# Tuning an antibody against a TPR-repeat protein

An arginine on one of the target's helices, met by aspartates from the starting antibody, is the most distinctive residue of this site. The target is a TPR-repeat protein from Methanothrix harundinacea, possibly a single domain of it, and the binder is an antibody Fv. All structures here are computed, and every effect on binding is a judgment drawn from a predicted interface, with nothing measured.

Target sequence: MKRPSEALDCYDVAAGIDPTDGAVWRNRGTILQSLGRLEEAVESYDRALAIDPASADLWYIRGTALDGLMRHEEAIESYDSALAINPGDARSWNRKGDAFYKLGQHRKAVECYDKFIELSSR

Starting design: VH: DVQLQQSGAELVRPGASVKLSCKASGYTFTFAFIHWVKQTPVHGLEWIGAIDLDYGYTAYSQKFKGKATKTADKSSSTAYMELRSLTSEDSAVYYCTIFNQARQTFNYWGQGTLVTVSS VL: DIVMTQSPKSMSMSVGERVTLSCKASENIYNFLSWYQQKPEQSPKLLIYGASRRHTGVPDRFTGSGSATDFTLTLSSVQAEDLADYYCGQYNLKSGTFGAGTKLELK

That arginine is target Arg47. Numbering runs sequentially along each chain rather than following an antibody scheme. Each trial is compared with the parent, the best design so far.

## The light-chain loops and heavy-chain CDR3

Q: Are heavy-chain p.Thr105Ser with light-chain p.Asn31Leu and p.Leu93Ile worth making?

A: Probably, as a gain in binding is predicted. Light-chain Leu31 lies against target Ala84 as the asparagine did, and may suit that nonpolar residue better. Light-chain Ile93 keeps target Ile51 but gives up target Asp52 and Pro53, while light-chain Phe32 gains target Ile85. Heavy-chain position 105 has no lasting contact either way. The credit cannot be divided, and all three mutations enter the parent.

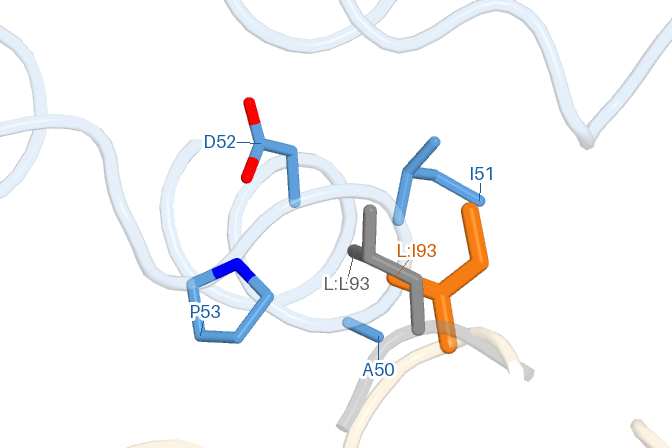
Light-chain p.Leu93Ile beside target Ala50, Ile51, Asp52 and Pro53, with the old side chain gray, the new one orange and target residues blue. Here and below, any dashes link polar atoms that lie close in one sampled model; only those that persist from model to model count as bonds in the text.

Q: Does the heavy-chain p.Gln101Lys variant hold the target more tightly?

A: Seemingly not; its predicted grip loosens sharply. The glutamine rests against target Ala50, whereas the lysine variant cannot be placed reliably. A longer, charged side chain may be hard to accommodate beside that small nonpolar residue.

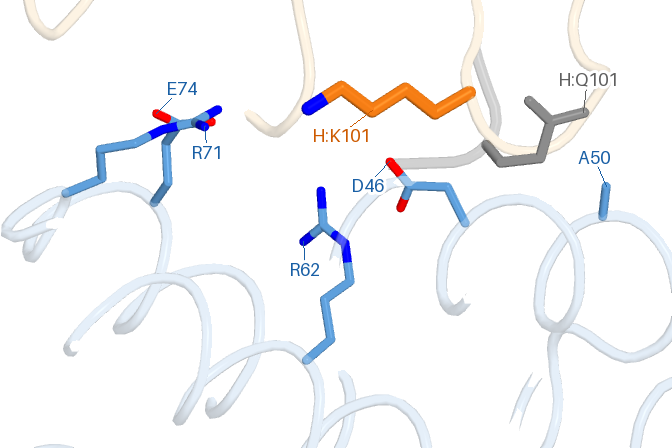
Heavy-chain p.Gln101Lys with target Asp46, Ala50 and Arg62.

## Heavy-chain CDR2 and the surrounding loops

Q: Is binding preserved with heavy-chain p.Tyr57Phe?

A: Yes, predicted binding is essentially preserved. Either ring lies against target Thr20, suggesting that the hydroxyl adds little. With no gain, the parent keeps its tyrosine.

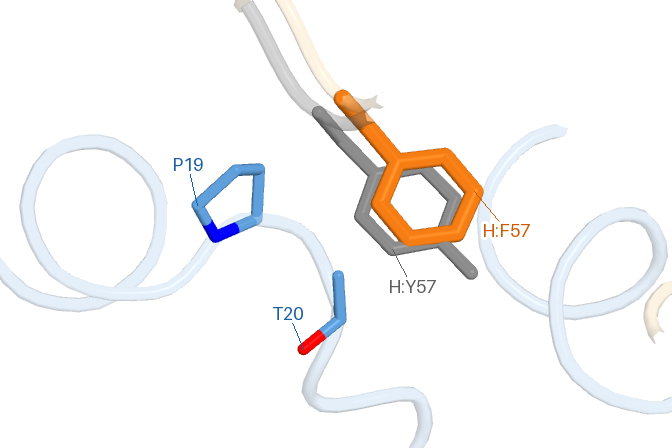
Heavy-chain p.Tyr57Phe near target Pro19 and Thr20.

Q: Does heavy-chain p.Asp52Tyr with light-chain p.Phe32Ile improve on the parent?

A: No, it is predicted to be a large step backward. In the parent, the aspartate forms a salt bridge with target Arg47, and the phenylalanine touches target Pro53, Trp59, Ser81 and Ile85. The variant has no dependable binding position, and either mutation could be responsible.

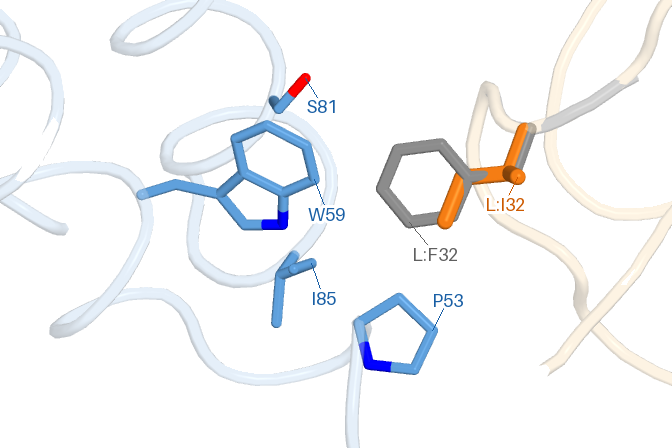
Light-chain p.Phe32Ile, overlaid on the parent's pose, with target Pro53, Trp59, Ser81 and Ile85.

Q: Is it worth combining heavy-chain p.Phe31Arg and p.Ala102Trp with light-chain p.Arg53His?

A: Probably not; binding is predicted to fall steeply. Heavy-chain Arg31 adds a salt bridge to the existing contact with target Glu43, and heavy-chain Trp102 presses against target Asp46 and Arg62, which the alanine only grazed. However, light-chain His53 merely brushes target Glu77, where the arginine paired with both Glu77 and Asp80. Lost charge pairing or the tryptophan's bulk may outweigh the additions.

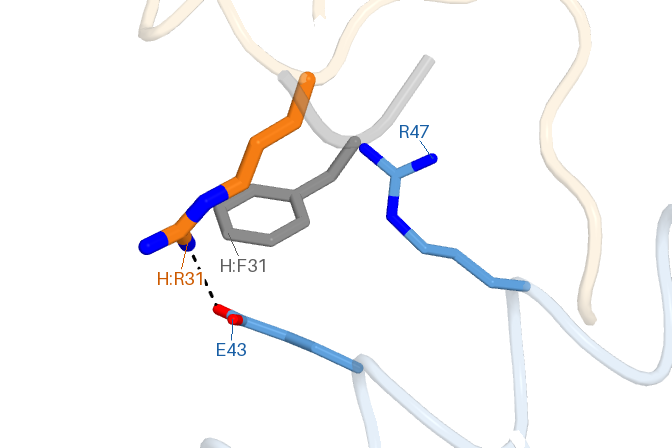
Heavy-chain p.Phe31Arg near target Glu43 and Arg47.

Q: Do heavy-chain p.Phe33Gln and p.Asp52Trp with light-chain p.Leu31Tyr give a tighter hold?

A: Seemingly not; the modelled hold is far weaker. The original residues meet target Ala50, Arg47 and Ala84, respectively. The variant's placement is too uncertain to show what replaces those contacts or which mutation does the harm.

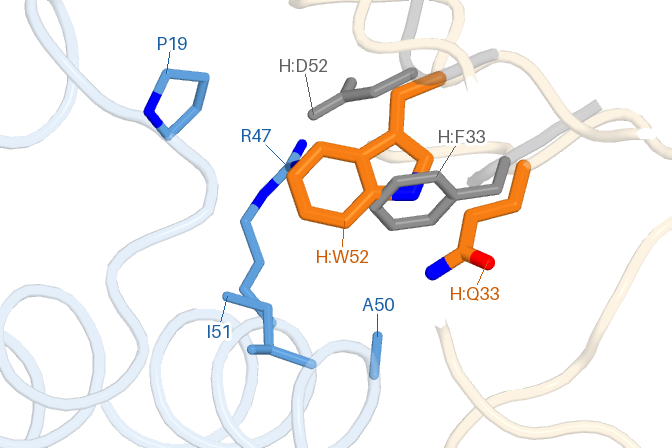
Heavy-chain p.Asp52Trp and p.Phe33Gln with target Pro19, Arg47, Ala50 and Ile51.

Q: Is binding preserved with heavy-chain p.Asp52His and p.Tyr55His plus light-chain p.Phe32Gly?

A: No, predicted binding is greatly reduced, and no reliable arrangement emerges. Heavy-chain Tyr55 covers target Gly16, Pro19, Trp25 and Arg47 in the parent, and histidine offers a smaller, more polar ring. Glycine removes the ring beside target Trp59 altogether, and the aspartate's salt bridge goes too. These effects cannot be separated.

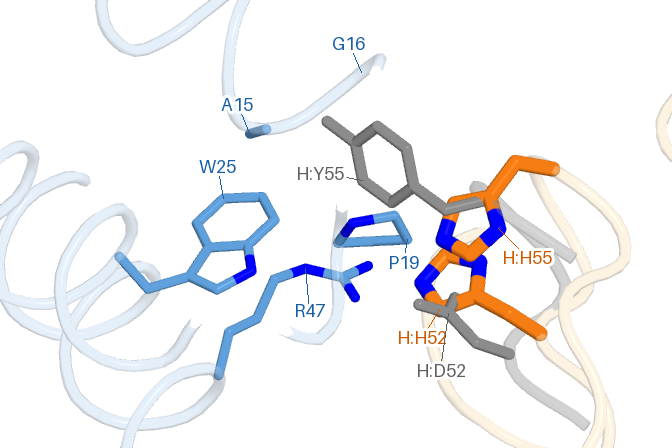
Heavy-chain p.Tyr55His and p.Asp52His, overlaid on the parent's pose, with target Gly16, Pro19, Trp25 and Arg47.

Q: Is heavy-chain p.Tyr57Phe with light-chain p.Phe32Tyr an improvement on the parent?

A: No, the prediction is far worse, with the complex left uncertain. The heavy-chain mutation was neutral alone, so suspicion falls on light-chain Tyr32. Its added hydroxyl may fit poorly among target Pro53, Trp59, Ser81 and Ile85.

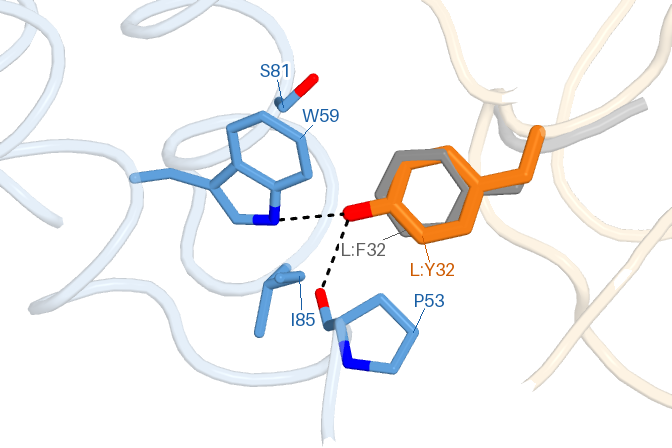
Light-chain p.Phe32Tyr among target Pro53, Trp59, Ser81 and Ile85.

Q: Would heavy-chain p.Phe31Leu, p.Asp52Asn and p.Tyr55Gln be worthwhile together?

A: Probably not; a large drop in binding is expected. The set removes the ring against target Glu43, a charge paired with target Arg47 and the ring over target Pro19 and Trp25. No trustworthy placement results, and no single mutation can be blamed.

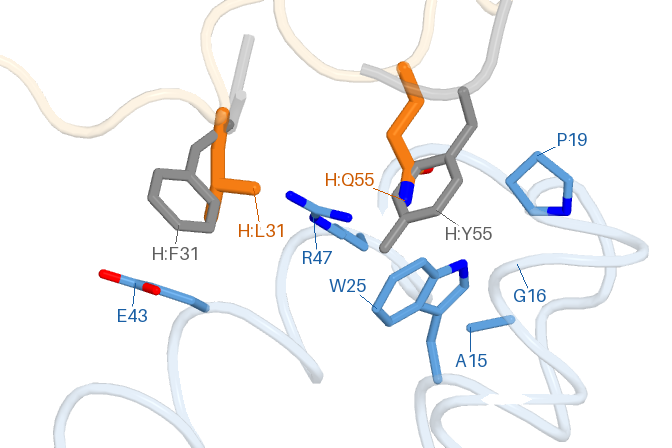
Heavy-chain p.Tyr55Gln and p.Phe31Leu with target Pro19, Trp25, Glu43 and Arg47.

Q: Does heavy-chain p.Asp52Trp alone grip the target more tightly?

A: Seemingly yes; the predicted grip tightens, and the mutation joins the parent. The salt bridge to target Arg47 gives way to contacts with target Pro19, Arg47 and Ile51. The broad indole probably covers nonpolar surface that aspartate could not, while heavy-chain Asp54 still supplies a negative charge. The earlier loss with this tryptophan therefore seems to involve its companion mutations.

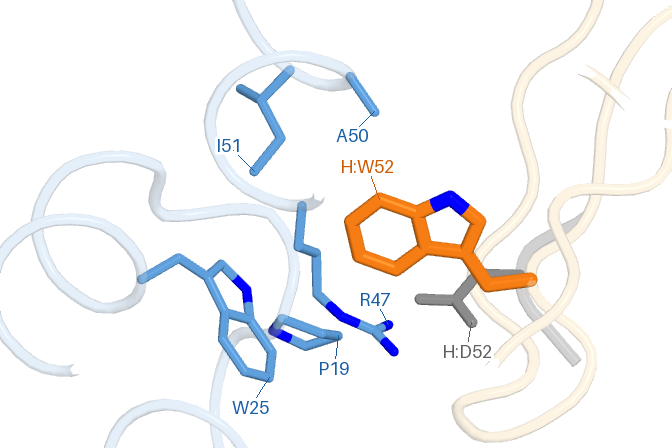
Heavy-chain p.Asp52Trp with target Pro19, Trp25, Arg47, Ala50 and Ile51.

Q: Is binding preserved with heavy-chain p.Asp54Arg and p.Tyr57Phe?

A: No, computed binding falls a long way, and the antibody has no well-supported position. The phenylalanine beside target Thr20 was tolerated earlier, making the charge reversal the likelier cause. It replaces the remaining salt bridge to target Arg47 with a like charge.

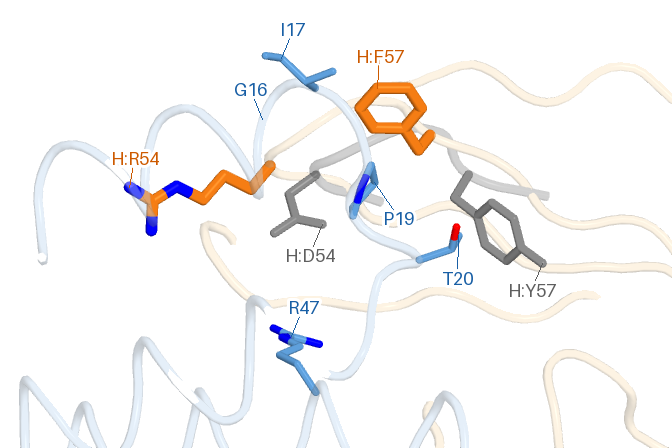
Heavy-chain p.Tyr57Phe and p.Asp54Arg with target Pro19, Thr20 and Arg47.

## Heavy-chain CDR3 and the middle of the site

Q: Do heavy-chain p.Asp54Arg, p.Tyr57Phe and p.Gln104Leu together improve on the parent?

A: No, they are predicted to be a major setback. Heavy-chain Arg54 finds no steady partner, Phe57 stays against target Thr20, and Leu104 keeps target Pro53 but loses Trp59. Light-chain Ile93 gains a backbone hydrogen bond with target Ala50, while heavy-chain Phe33 loses touch with that alanine. The missing salt bridge to target Arg47 is again the suspect.

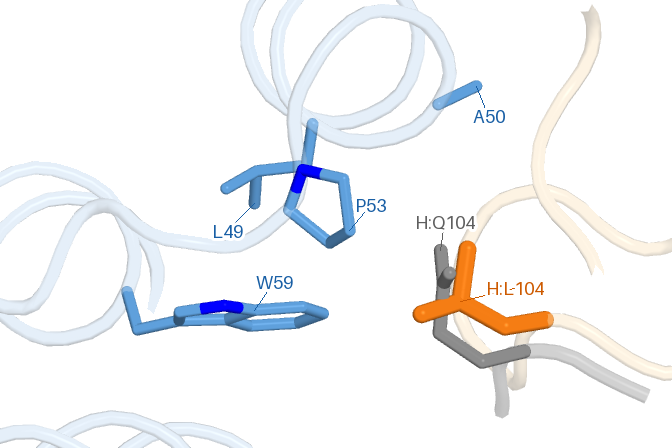
Heavy-chain p.Gln104Leu with target Leu49, Ala50, Pro53 and Trp59.

Q: Are heavy-chain p.Tyr57Phe and p.Gln104Leu worth making as a pair?

A: Probably, yes; binding is predicted to rise, and both enter the parent. Heavy-chain Phe57 now reaches target Pro19 as well as Thr20. Heavy-chain Leu104 again gives up target Trp59 but keeps Pro53, whose nonpolar ring may suit it. Light-chain Ile93 nestles against target Ala50 and forms the backbone hydrogen bond, although heavy-chain Phe31 and Tyr55 lose contact with target Arg47.

Neither mutation was tried alone on this parent, so they share the credit. The previous variant differs only by heavy-chain p.Asp54Arg, which ties its predicted loss to that charge reversal.

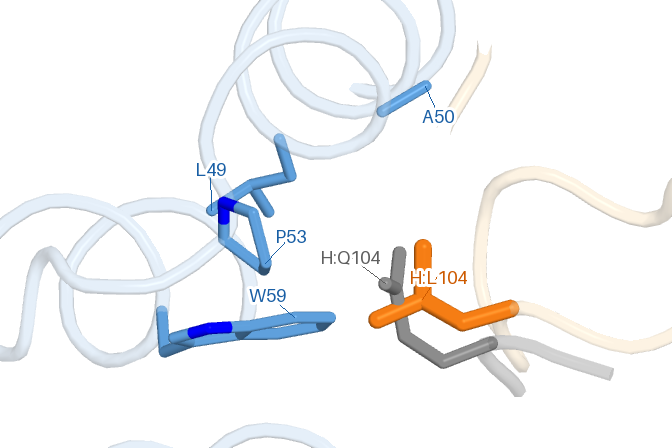
Heavy-chain p.Gln104Leu near target Leu49, Ala50, Pro53 and Trp59.

Q: Does the heavy-chain p.Ala102Tyr variant hold on more tightly?

A: Seemingly not; its modelled grip is much looser. The tyrosine makes real contact with target Asp46, Trp59 and Arg62, which the alanine hardly reaches, and heavy-chain Tyr55 regains target Arg47. Yet light-chain Arg53 loses its salt bridge to target Glu77. The added bulk may nudge the antibody out of its preferred fit, as tryptophan perhaps did here earlier.

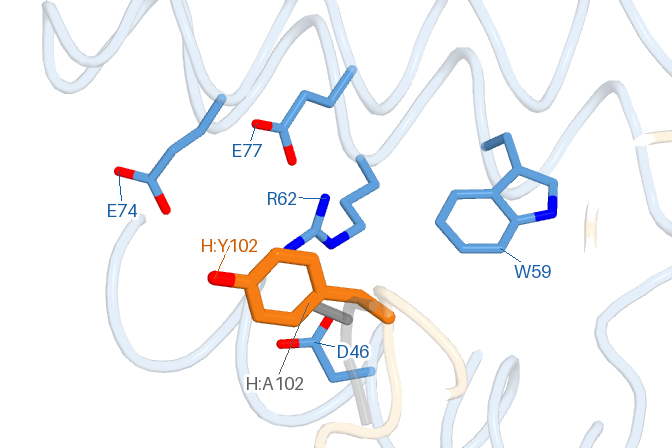
Heavy-chain p.Ala102Tyr with target Asp46, Trp59, Arg62 and Glu77.

## Light-chain CDR1 and its neighbors

Q: Is binding preserved with light-chain p.Phe32Tyr alone?

A: No, it is predicted to be sharply reduced, with no dependable placement. The only addition is a hydroxyl, which suggests that the space among target Pro53, Trp59, Ser81 and Ile85 is too snug or too nonpolar for it.

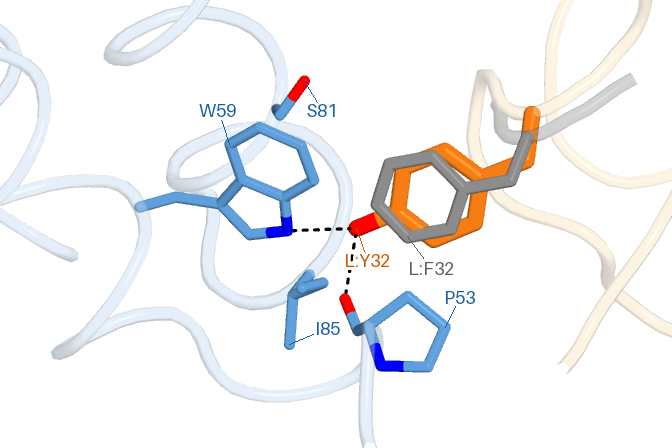
Light-chain p.Phe32Tyr beside target Pro53, Trp59, Ser81 and Ile85.

Q: Is light-chain p.Phe32Gln an improvement over the parent?

A: No, it is a large step backward in the prediction. The glutamine touches target Pro53 and hydrogen-bonds to its backbone, but abandons target Trp59, Ser81 and Ile85. Light-chain Arg53 also loses its salt bridge to target Glu77. The new hydrogen bond apparently cannot replace a well-fitted ring.

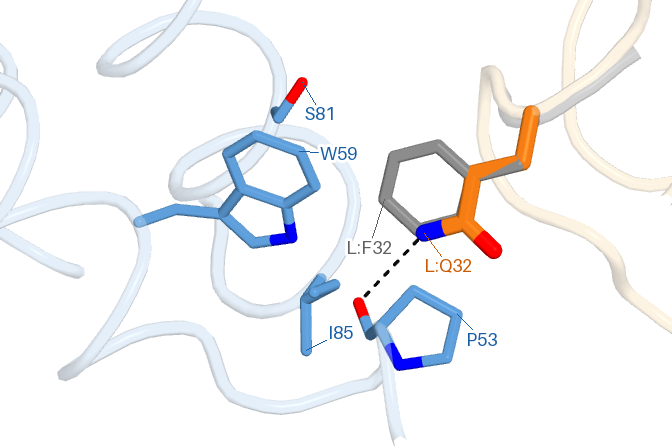
Light-chain p.Phe32Gln with target Pro53, Trp59, Ser81 and Ile85.

Q: Is heavy-chain p.Trp52Phe with light-chain p.Tyr30Phe and p.Arg53Phe worth it?

A: Probably not; predicted binding drops heavily, and the arrangement becomes uncertain. The mutations shrink the ring against target Pro19, remove the hydroxyl from the ring over target Ala84 and Ile85, and erase the charge paired with target Glu77 and Asp80. The lost charge is a plausible cause, but it is not tested alone.

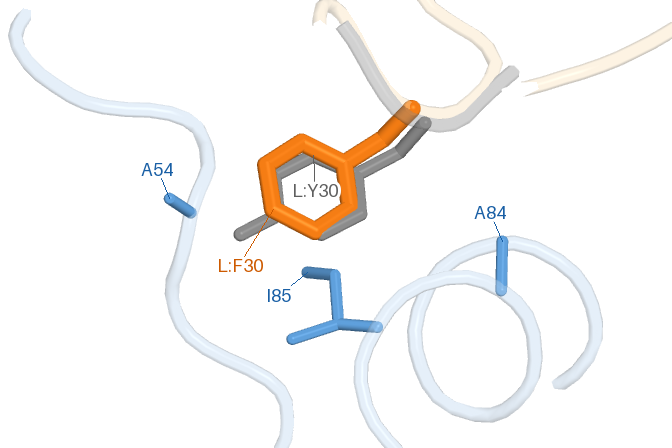
Light-chain p.Tyr30Phe, overlaid on the parent's pose, with target Ala54, Ala84 and Ile85.

## What this target wants

The best design carries heavy-chain p.Asp52Trp, p.Tyr57Phe, p.Gln104Leu and p.Thr105Ser, with light-chain p.Asn31Leu and p.Leu93Ile. Its interface is modelled with confidence, and it is predicted to bind far better than the starting design.

Final design: VH: DVQLQQSGAELVRPGASVKLSCKASGYTFTFAFIHWVKQTPVHGLEWIGAIWLDYGFTAYSQKFKGKATKTADKSSSTAYMELRSLTSEDSAVYYCTIFNQARLSFNYWGQGTLVTVSS VL: DIVMTQSPKSMSMSVGERVTLSCKASENIYLFLSWYQQKPEQSPKLLIYGASRRHTGVPDRFTGSGSATDFTLTLSSVQAEDLADYYCGQYNIKSGTFGAGTKLELK

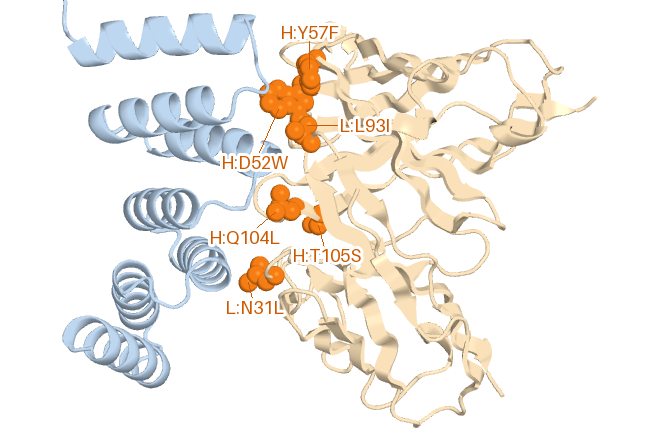
The whole final complex, with the target pale blue, the binder pale orange and side chains that differ from the start as orange spheres.

The predictions favor nonpolar coverage flanked by complementary charges. At one end, heavy-chain Trp52, Tyr55 and Phe57 gather around target Pro19, while heavy-chain Asp54 pairs with target Arg47. At the other, heavy-chain Arg103 and light-chain Arg53 and Tyr49 meet target Glu77, with that light-chain arginine also reaching Asp80, although none of these three is tested alone.

Between them, the clearest preference is for phenylalanine at light-chain 32, against target Pro53, Trp59, Ser81 and Ile85. The favored design also has aliphatic side chains at heavy-chain 104 by target Pro53, light-chain 93 by target Ala50 and Ile51, and light-chain 31 by target Ala84, though each arrived with other mutations.

The predictions argue against a positive charge at heavy-chain 54, lysine in place of heavy-chain Gln101, a large ring in place of heavy-chain Ala102, and polar substitutions at light-chain 32. An added contact appears to help only when the surrounding fit survives it.